Editing a nanobody against a bacterial RES family NAD+ phosphorylase

The target, a bacterial RES family NAD+ phosphorylase, had the sequence MTTHSVAYRHAHWDTPWWANPNRTAGRYNRAMEASTQYWCLHPLGPLAEVLRWSGRASAEDAGTFRLRLWAAKVKRDDLVTINFENADRFGVSADELVGEDYAPTQELADQFRKNGAPGFIAPSAALPGTDVLVLFGPRLSFPYLLDPVDPDDQVPTAHAAEATIATEILPWVRWKGASHWALEEWRRSGAIAVWQEPPVLR

The starting binder, a nanobody of 115 residues, had the sequence QVQLVESGGGLVQAGGSLRLSCAASGFTISNYPMAWYRQAPGKEREWVAAITPTGVVTKYADSVKGRFTISRDNAKNTVYLQMNSLKPEDTAVYYCYVLRGGGYWGQGTQVTVSA

The two are predicted to dock like this:
């Protein structure tokens, strides 16, 4: 039985299916190198990433924000999950995995690319307690890892950034310089707390 | 269906205490961080406190830090807010919230603090 999750991404163009040009470095990509796509495994993950990126920490500033949210089904069976417990097996510390210095996580991603991995799953730095999906390549292979949510399962995109929703997310967003509560929880209790939507039954 | 039901609100004199409860049904809270918000008349809803799934990490708004304590009992599927040293400024409807899917709110419970 293939295990599926729904992955979420914001994009300002007509389709989410091609890799963004990586003109700037990110947590798992170097500038001007092989394309890397970032998806979130929680529907509010893309909003948290945008809020963190923009620094819009007040309810008023967040309420002016709009984005288009895309959803797709992802086949997870071939994807390695990296978390705080197993990070050391991949040459990074738990701190580095969600840290402000991207050099260790960029090197980790380089190793996955060199080994031919299609991508991996890792903790979100922006929305603690959720995961992100990192995918490599200049374009996605349909239908190997990602499919569009079919018309009967479509997720509305126009209202994901409604001011009310953005306001509720603010205490959960990890701002620059702030501690990562899921990392702190794991350090104090040993628990990996990852929440996500209930699985869609087939 | 997912449901959050707050209780324990009421009228209390300044300096008093109340304990709010939020009973959840339709899902297990043990996997989710939980939060309390409040909304005073004529004001926007504001965050009060949050607690991680295990309860090990708690966070508070500056206005309530040191006076309010959030806790959870995962076996009872319930979140609590202990409110001590209450002030008239704490008068509001208090809402339980879970960041699951698009988010779920309780119906709220009124807390009124008289001078």
């Amino acid at each position: 039985m293939t295990t599926h999750s729904v992955a979420y991404r914001h994009a300002h163009w007509d389709t989410p299916w091609w890799a963004n040009p990586n003109r700037t470095a990110g947590r798992y990509n170097r500038a001007m190198e092989a394309s890397t796509q970032y998806w979130c495994l929680h529907p509010l993950g893309p909003l948290a990433e945008v809020l963190r990126w923009s620094g819009r920490a007040s309810a008023e500033d967040a309420g002016t924000f709009r984005l288009r949210l895309w959803a797709a089904k992802v086949k997870r069976d071939d994807l390695v999950t990296i978390n705080f417990e197993n990070a050391d097996r991949f040459g990074v510390s738990a701190d580095e995995l969600v840290g402000e210095d991207y050099a260790p996580t960029q090197e980790l991603a380089d190793q996955f690319r060199k080994n031919g991995a299609p991508g991996f799953i890792a903790p979100s730095a922006a929305l603690p307690g959720t995961d992100v999906l990192v995918l490599f390549g200049p374009r996605l292979s349909f239908p190997y890892l990602l499919d569009p949510v079919d018309p009967d399962d479509q997720v509305p995109t126009a209202h994901a950034a409604e001011a009310t929703i953005a306001t509720e997310i603010l205490p959960w967003v990890r701002w620059k310089g702030a501690s990562h509560w899921a990392l702190e929880e794991w350090r104090r209790s040993g628990a990996i707390a990852v929440w996500q939507e209930p699985p869609v039954l087939r | 269906q997912v449901q959050l039901v707050e209780s324990g609100g009421g009228l209390v004199q300044a300096g008093g205490s109340l304990r709010l409860s939020c009973a959840a049904s339709g899902f297990t809270i043990s996997n989710y961080p939980m939060a309390w918000y409040r909304q005073a008349p004529g004001k926007e809803r504001e965050w009060v406190a949050a607690i991680t799934p295990t309860g090990v990490v708690t966070k508070y708004a500056d206005s309530v830090k040191g006076r309010f304590t959030i806790s959870r009992d995962n076996a009872k599927n319930t979140v609590y807010l202990q409110m001590n040293s209450l002030k008239p400024e704490d008068t509001a409807v208090y809402y339980c919230y879970v960041l699951r899917g698009g988010g779920y709110w309780g119906q709220g419970t009124q807390v009124t603090v008289s001078a």

Residues are numbered sequentially along each chain, without an antibody numbering scheme. All structures and effects were computed, by comparing predicted interfaces, and none was measured.

The site comprised helical stretches of the target, bearing Glu168, Pro171, Trp172, Trp181 and Glu185, and the neighbouring loops. The binder's CDR1 lay against Trp172 and Trp195, CDR2 against Trp181 and Glu185, and CDR3 against Leu44, Trp172 and Trp195, while its framework met Glu168 and Pro171. Each mutant was made from the working design, the best so far, and compared with it.

The first mutant had threonine in place of Asn31 and tyrosine in place of Pro33, and predicted binding was reduced. In CDR1, Asn31 had only grazed the target's Trp195, whereas Pro33 had rested against both Trp172 and Trp195. The mutant could not be placed reliably on the target, so contacts could not explain the loss. The starting sequence remained the working design.

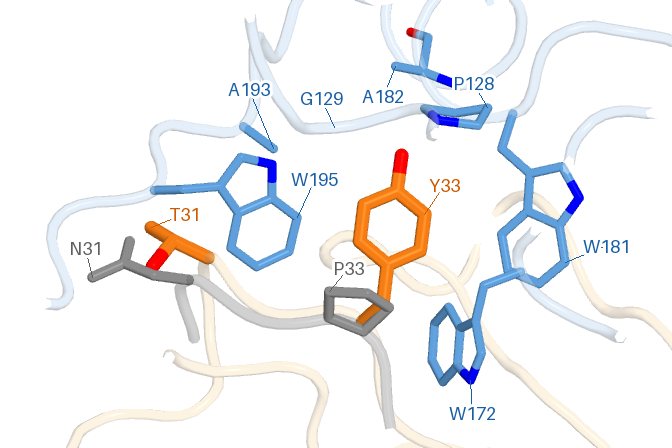
Tyrosine in place of Pro33 and threonine in place of Asn31 near target Trp172, Trp181 and Trp195, with old side chains gray, new ones orange and target residues blue. Dashes in these pictures mark polar contacts in a single prediction; only those that persist from model to model count as bonds in the text.

Aspartate in place of Gly55, with glutamate in place of Gly102, was predicted to be strongly deleterious and was discarded. Gly55 in CDR2 had brushed the target's Glu185, and Gly102 in CDR3 had no consistent partner. No dependable complex emerged. Glycine allows backbone angles that other residues resist, so either loop may have been strained.

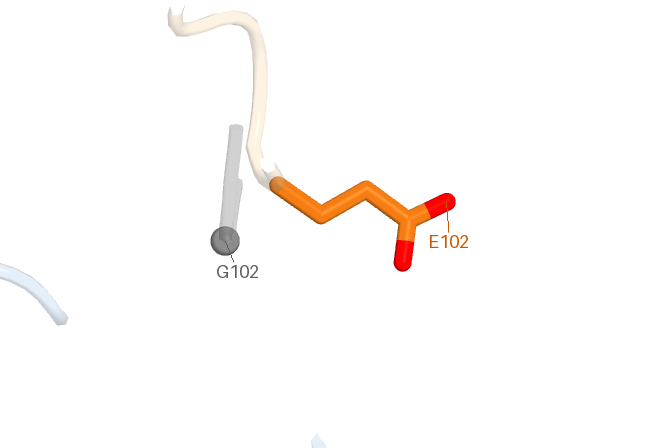
Glutamate in place of Gly102, with no target residue close enough to be drawn.

With aspartate in place of Tyr32 and phenylalanine in place of Leu99, the nanobody was less likely to bind, by the model. Tyr32 had lain against the target's Trp195 and hydrogen-bonded to the backbone of Gln196, while Leu99 had fitted among Leu44, Trp172 and Trp195. The new arrangement was uncertain, but losing one ring and crowding in another may have disturbed this hydrophobic cluster. Neither edit was kept.

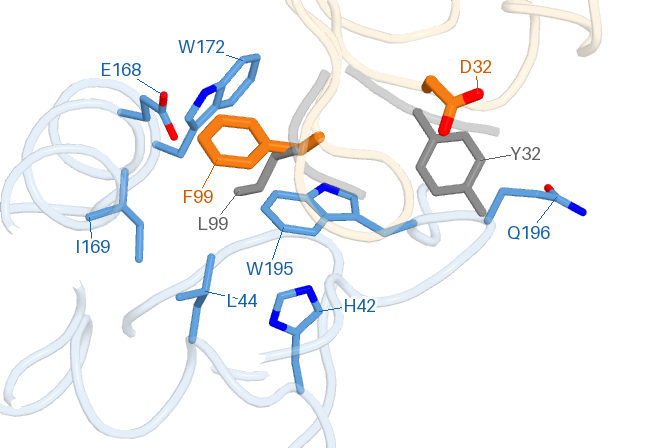
Phenylalanine in place of Leu99 and aspartate in place of Tyr32 near target Leu44, Trp172, Trp195 and Gln196.

Methionine in place of Ala50, with phenylalanine in place of Gly103, was predicted to be beneficial. Ala50 in CDR2 had touched only the target's Trp172, but the longer methionine reached Trp181 too. Gly103 in CDR3 had no regular contact, whereas the phenylalanine ring met target Leu44, Ile165, Glu168 and Ile169. The binder's Tyr37 also gained a hydrogen bond to Trp172, although Pro33 and Leu99 lost some packing. Covering more nonpolar surface probably explained the gain, which could not be divided between the edits. Both entered the working design.

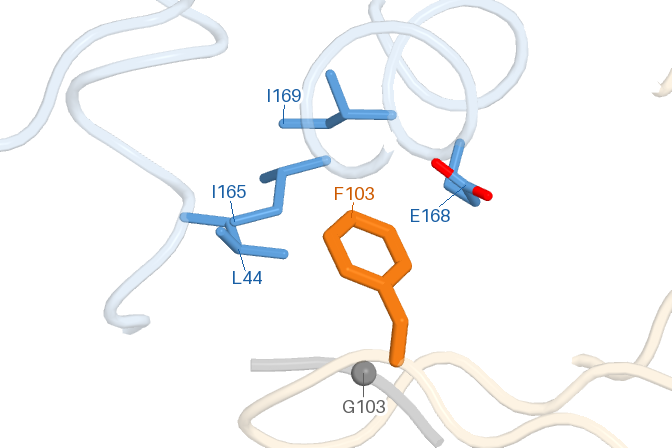
Phenylalanine in place of Gly103 beside target Leu44, Ile165, Glu168 and Ile169.

Phenylalanine in place of Pro33 and methionine in place of Ala35 were together predicted to be very harmful. Pro33 now lay against the target's Trp172 and Trp181, and Ala35 against Trp172. The mutant had no trustworthy placement, though two enlarged side chains beside the same tryptophan may have competed for room. The working design stood.

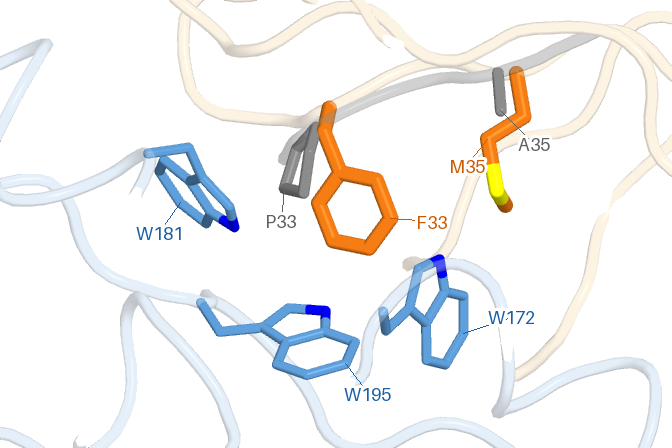
Phenylalanine in place of Pro33 and methionine in place of Ala35 near target Trp172, Trp181 and Trp195.

Aspartate in place of Met50 and phenylalanine in place of Tyr97 reduced predicted binding and were dropped. The aspartate still touched the target's Trp172 but no longer reached Trp181. Phe97 in CDR3 likewise kept Trp172 but lost Glu168, and the binder's Lys59 lost its hydrogen bond to Ser179 and salt bridge with Glu184. A short, charged side chain was presumably a poor substitute for methionine against aromatic rings.

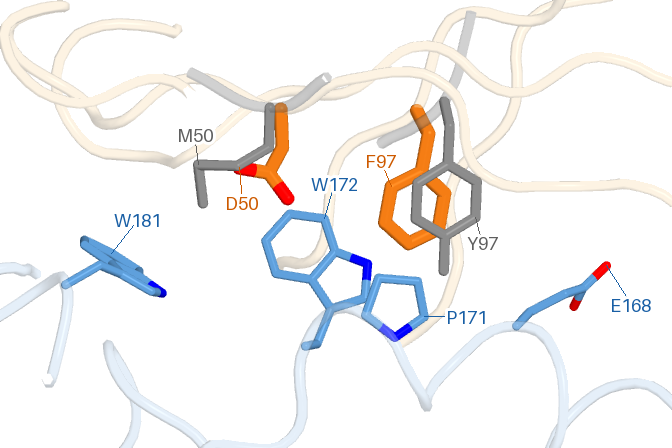
Aspartate in place of Met50 and phenylalanine in place of Tyr97 near target Glu168, Trp172 and Trp181.

Leucine in place of Met50, with glutamate in place of Thr52, made the nanobody far less likely to bind, by the model. Met50 had spanned the target's Trp172 and Trp181, while Thr52 in CDR2 had touched Trp181 and hydrogen-bonded to Glu185. The complex was left unresolved. Glutamate would be too long to mimic threonine and could repel Glu185, though leucine may also have contributed. Both edits were set aside.

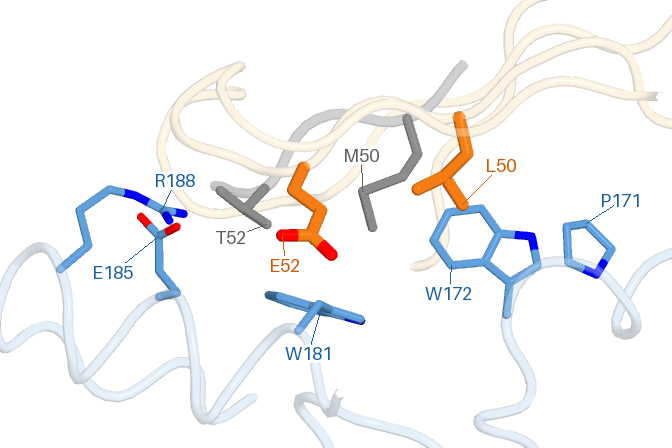
Glutamate in place of Thr52 and leucine in place of Met50 near target Trp172, Trp181 and Glu185.

Arginine in place of Thr52, with phenylalanine in place of Tyr97, was predicted to be highly deleterious and was not adopted. Thr52 had hydrogen-bonded to the target's Glu185, and Tyr97 had contacted Glu168 and Trp172, but the mutant's contacts could not be established. A charge opposite to that of Glu185 did not suffice here, hinting that position 52 needed threonine's small size or hydroxyl.

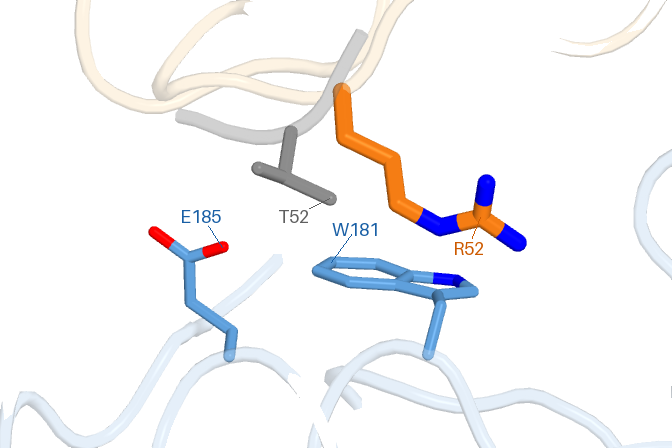
Arginine in place of Thr52 beside target Trp181 and Glu185.

With alanine in place of Met34 and phenylalanine in place of Val56, predicted binding was greatly improved. Position 34 in CDR1 only skimmed the target's Trp172, before and after. In CDR2, Phe56 kept valine's contacts with target Arg188 and Ser189, including a backbone hydrogen bond to Arg188, but lost Glu185. The binder's Arg45 gained a salt bridge with Glu168, while Tyr37, Val57 and Lys59 each lost a contact. An aromatic ring can lie favorably against arginine, but these shifts did not fully explain so large a gain. Both edits were carried forward.

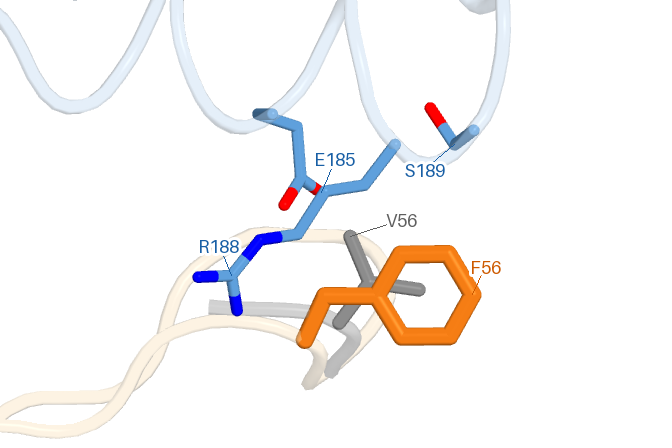
Phenylalanine in place of Val56 near target Glu185, Arg188 and Ser189.

Leucine in place of Thr52 and lysine in place of Arg100 were predicted to be severely harmful as a pair. Leucine still touched the target's Trp181 and Glu185 but had no hydroxyl to bond with the carboxylate. In CDR3, the backbone hydrogen bond from Arg100 to target Trp195 vanished, and lysine only brushed target His42 and Trp195. Either lost bond could have mattered, and the working design was retained.

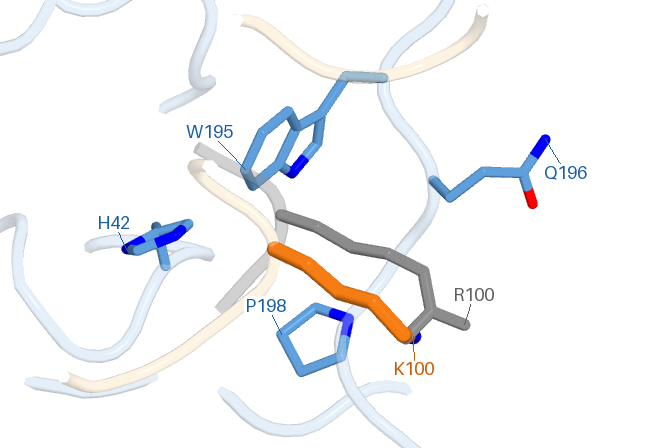
Lysine in place of Arg100 near target His42, Trp195, Gln196 and Pro198.

The next mutant had tyrosine in place of Asn31, asparagine in place of Thr54 and glutamate in place of Leu99, and predicted binding was sharply reduced. Asn31 had grazed the target's Val194, Thr54 in CDR2 had hydrogen-bonded to Glu185 through backbone and side chain, and Leu99 had sat among target His42, Leu127, Thr130 and Trp172. No reliable placement was found. Burying a charge at position 99 was one plausible cost, and all three edits were discarded.

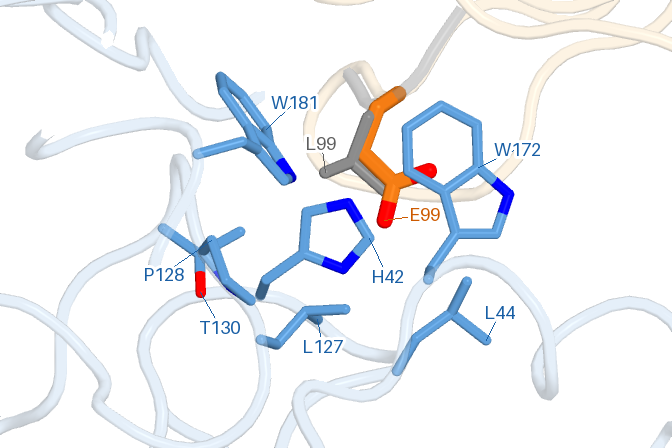
Glutamate in place of Leu99, overlaid on the earlier design's pose, near target His42, Leu127, Thr130 and Trp172.

Tyrosine in place of Pro33, serine in place of Pro53 and serine in place of Thr54 were together predicted to be helpful. Tyr33 kept proline's contacts with the target's Trp172 and Trp181, added Gly129 and Ala182, and hydrogen-bonded to Glu185. Ser53 exchanged proline's contact with Trp181 for backbone and side-chain hydrogen bonds to Glu185, neither of which proline can donate. Ser54 preserved threonine's bonds to that glutamate, and the binder's Asn31 gained one to Gln196. Surrounding the carboxylate with donors probably helped. Tyr33 had also appeared in the first mutant, so its value may have depended on the accompanying residues. All three edits joined the working design.

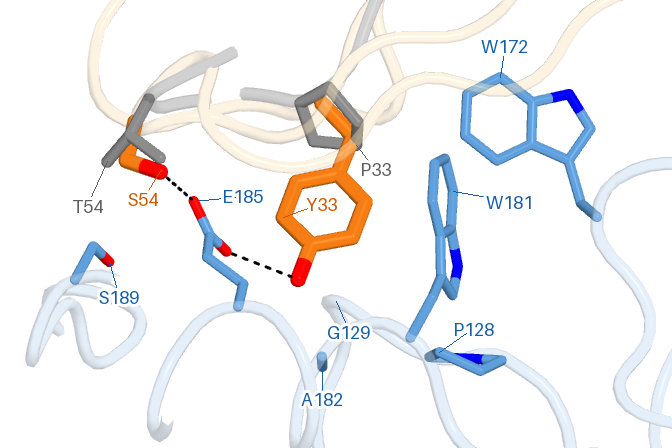
Tyrosine in place of Pro33 and serine in place of Thr54 near target Gly129, Trp172, Trp181 and Glu185.

Isoleucine in place of Tyr32, with arginine in place of Tyr33, left the nanobody much less likely to bind, by the model. Tyr32 had rested against the target's Gln196, and Tyr33 had linked Trp172 and Trp181 with Glu185. The mutant's position was indeterminate, but arginine probably could not reproduce that combination of ring packing and hydroxyl bonding. Both tyrosines stayed.

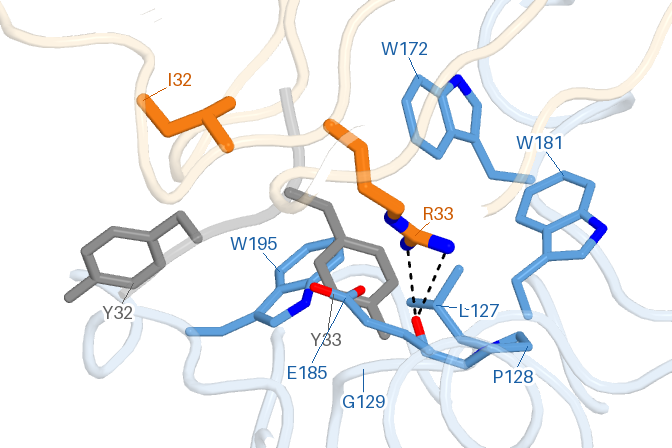
Arginine in place of Tyr33 and isoleucine in place of Tyr32 near target Trp172, Trp181, Glu185 and Trp195.

Phenylalanine in place of Tyr33 and arginine in place of Met50 greatly reduced predicted binding. The nanobody shifted on the target. Phe33, lacking the hydroxyl that had bonded to Glu185, touched only target Ala193. Arg50 found no lasting partner, whereas methionine had covered target Pro171, Trp172 and Trp181. The missing hydroxyl or the charge introduced at a nonpolar patch could have caused the shift, and neither edit was kept.

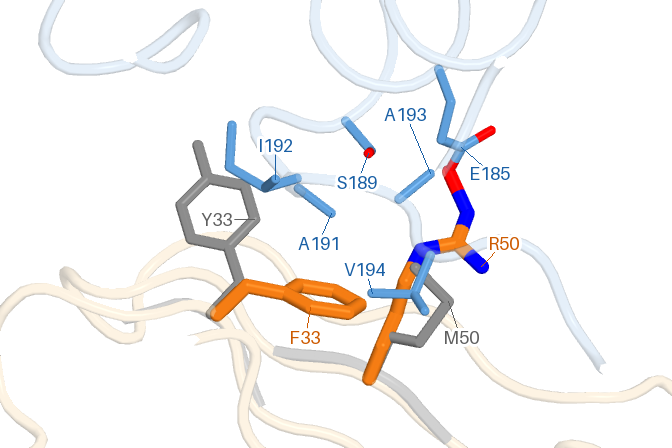
Phenylalanine in place of Tyr33 and arginine in place of Met50, with the old binder overlaid on the new pose, near target Glu185, Ser189 and Ala193.

Leucine in place of Thr52, tyrosine in place of Ser53 and threonine in place of Ser54 were jointly predicted to be strongly deleterious. All three original residues had hydrogen-bonded to the target's Glu185, and the mutant gave no credible complex. Threonine had served at position 54 before, so the bulkier residues at 52 and 53 were the likelier causes. The working design was left as it was.

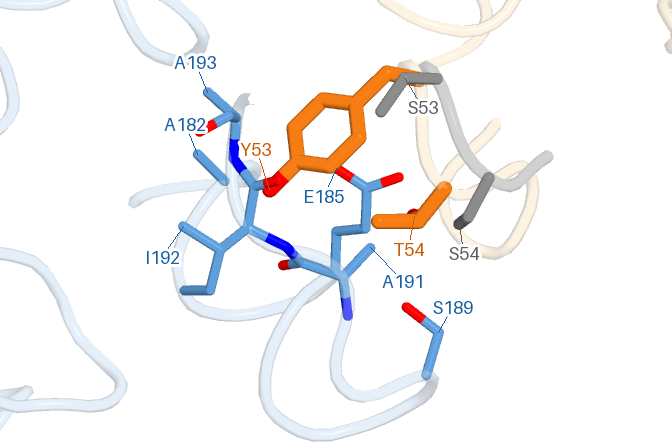
Tyrosine in place of Ser53 and threonine in place of Ser54, overlaid on the earlier design's pose, near target Ala182, Glu185 and Ser189.

With valine in place of Gly55 and leucine in place of Gly101, predicted binding was markedly reduced. Gly55 had lightly touched the target's Glu185, and the backbone of Gly101 in CDR3 had hydrogen-bonded to target His42. New contacts could not be assigned with confidence, but side chains may again have distorted loops that relied on glycine. These edits were dropped.

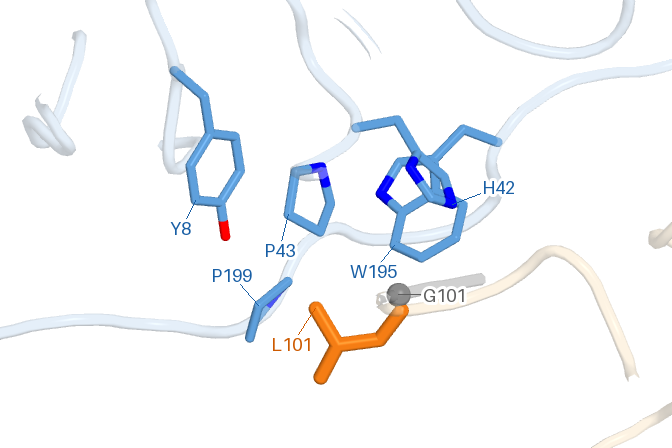
Leucine in place of Gly101 near target His42, Pro43, Trp195 and Pro199.

The best design overall was the twelfth mutant, which differed from the start by Tyr33, Ala34, Met50, Ser53, Ser54, Phe56 and Phe103. Its interface was modelled with confidence, and it was far more likely to bind, by the model. Its sequence was QVQLVESGGGLVQAGGSLRLSCAASGFTISNYYAAWYRQAPGKEREWVAMITSSGFVTKYADSVKGRFTISRDNAKNTVYLQMNSLKPEDTAVYYCYVLRGGFYWGQGTQVTVSA

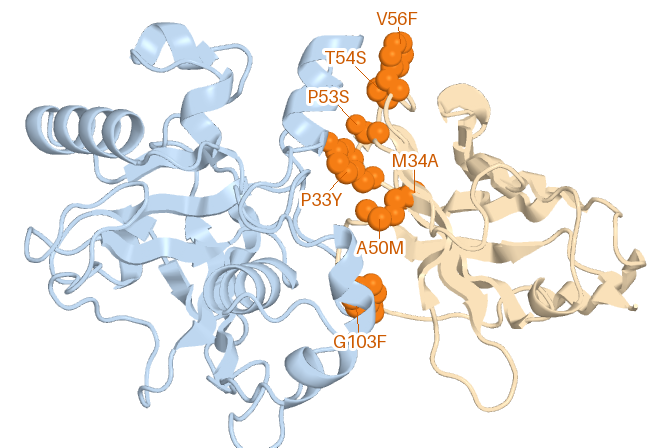
The whole final complex, with the target pale blue, the binder pale orange and side chains that differ from the start as orange spheres.

For this target, the predictions favored nonpolar cover for Trp172 and Trp181, supplied by the binder's Tyr33, Ala35, Met50, Tyr97 and Leu99. They favored neutral hydrogen-bond donors around target Glu185, namely the hydroxyl of Tyr33 and the small side chains of Thr52, Ser53 and Ser54. At the edges they favored aromatic rings, with Phe56 against target Arg188 and Phe103 against target Leu44 and Ile169, while framework Tyr37, Arg45 and Trp105 held target Glu168. They disfavored mutants with charge at binder positions 33, 50 or 99, larger side chains at 52, or replacements for glycines 55, 101 and 102. Because every mutant combined edits, these preferences were inferred for individual positions and not isolated.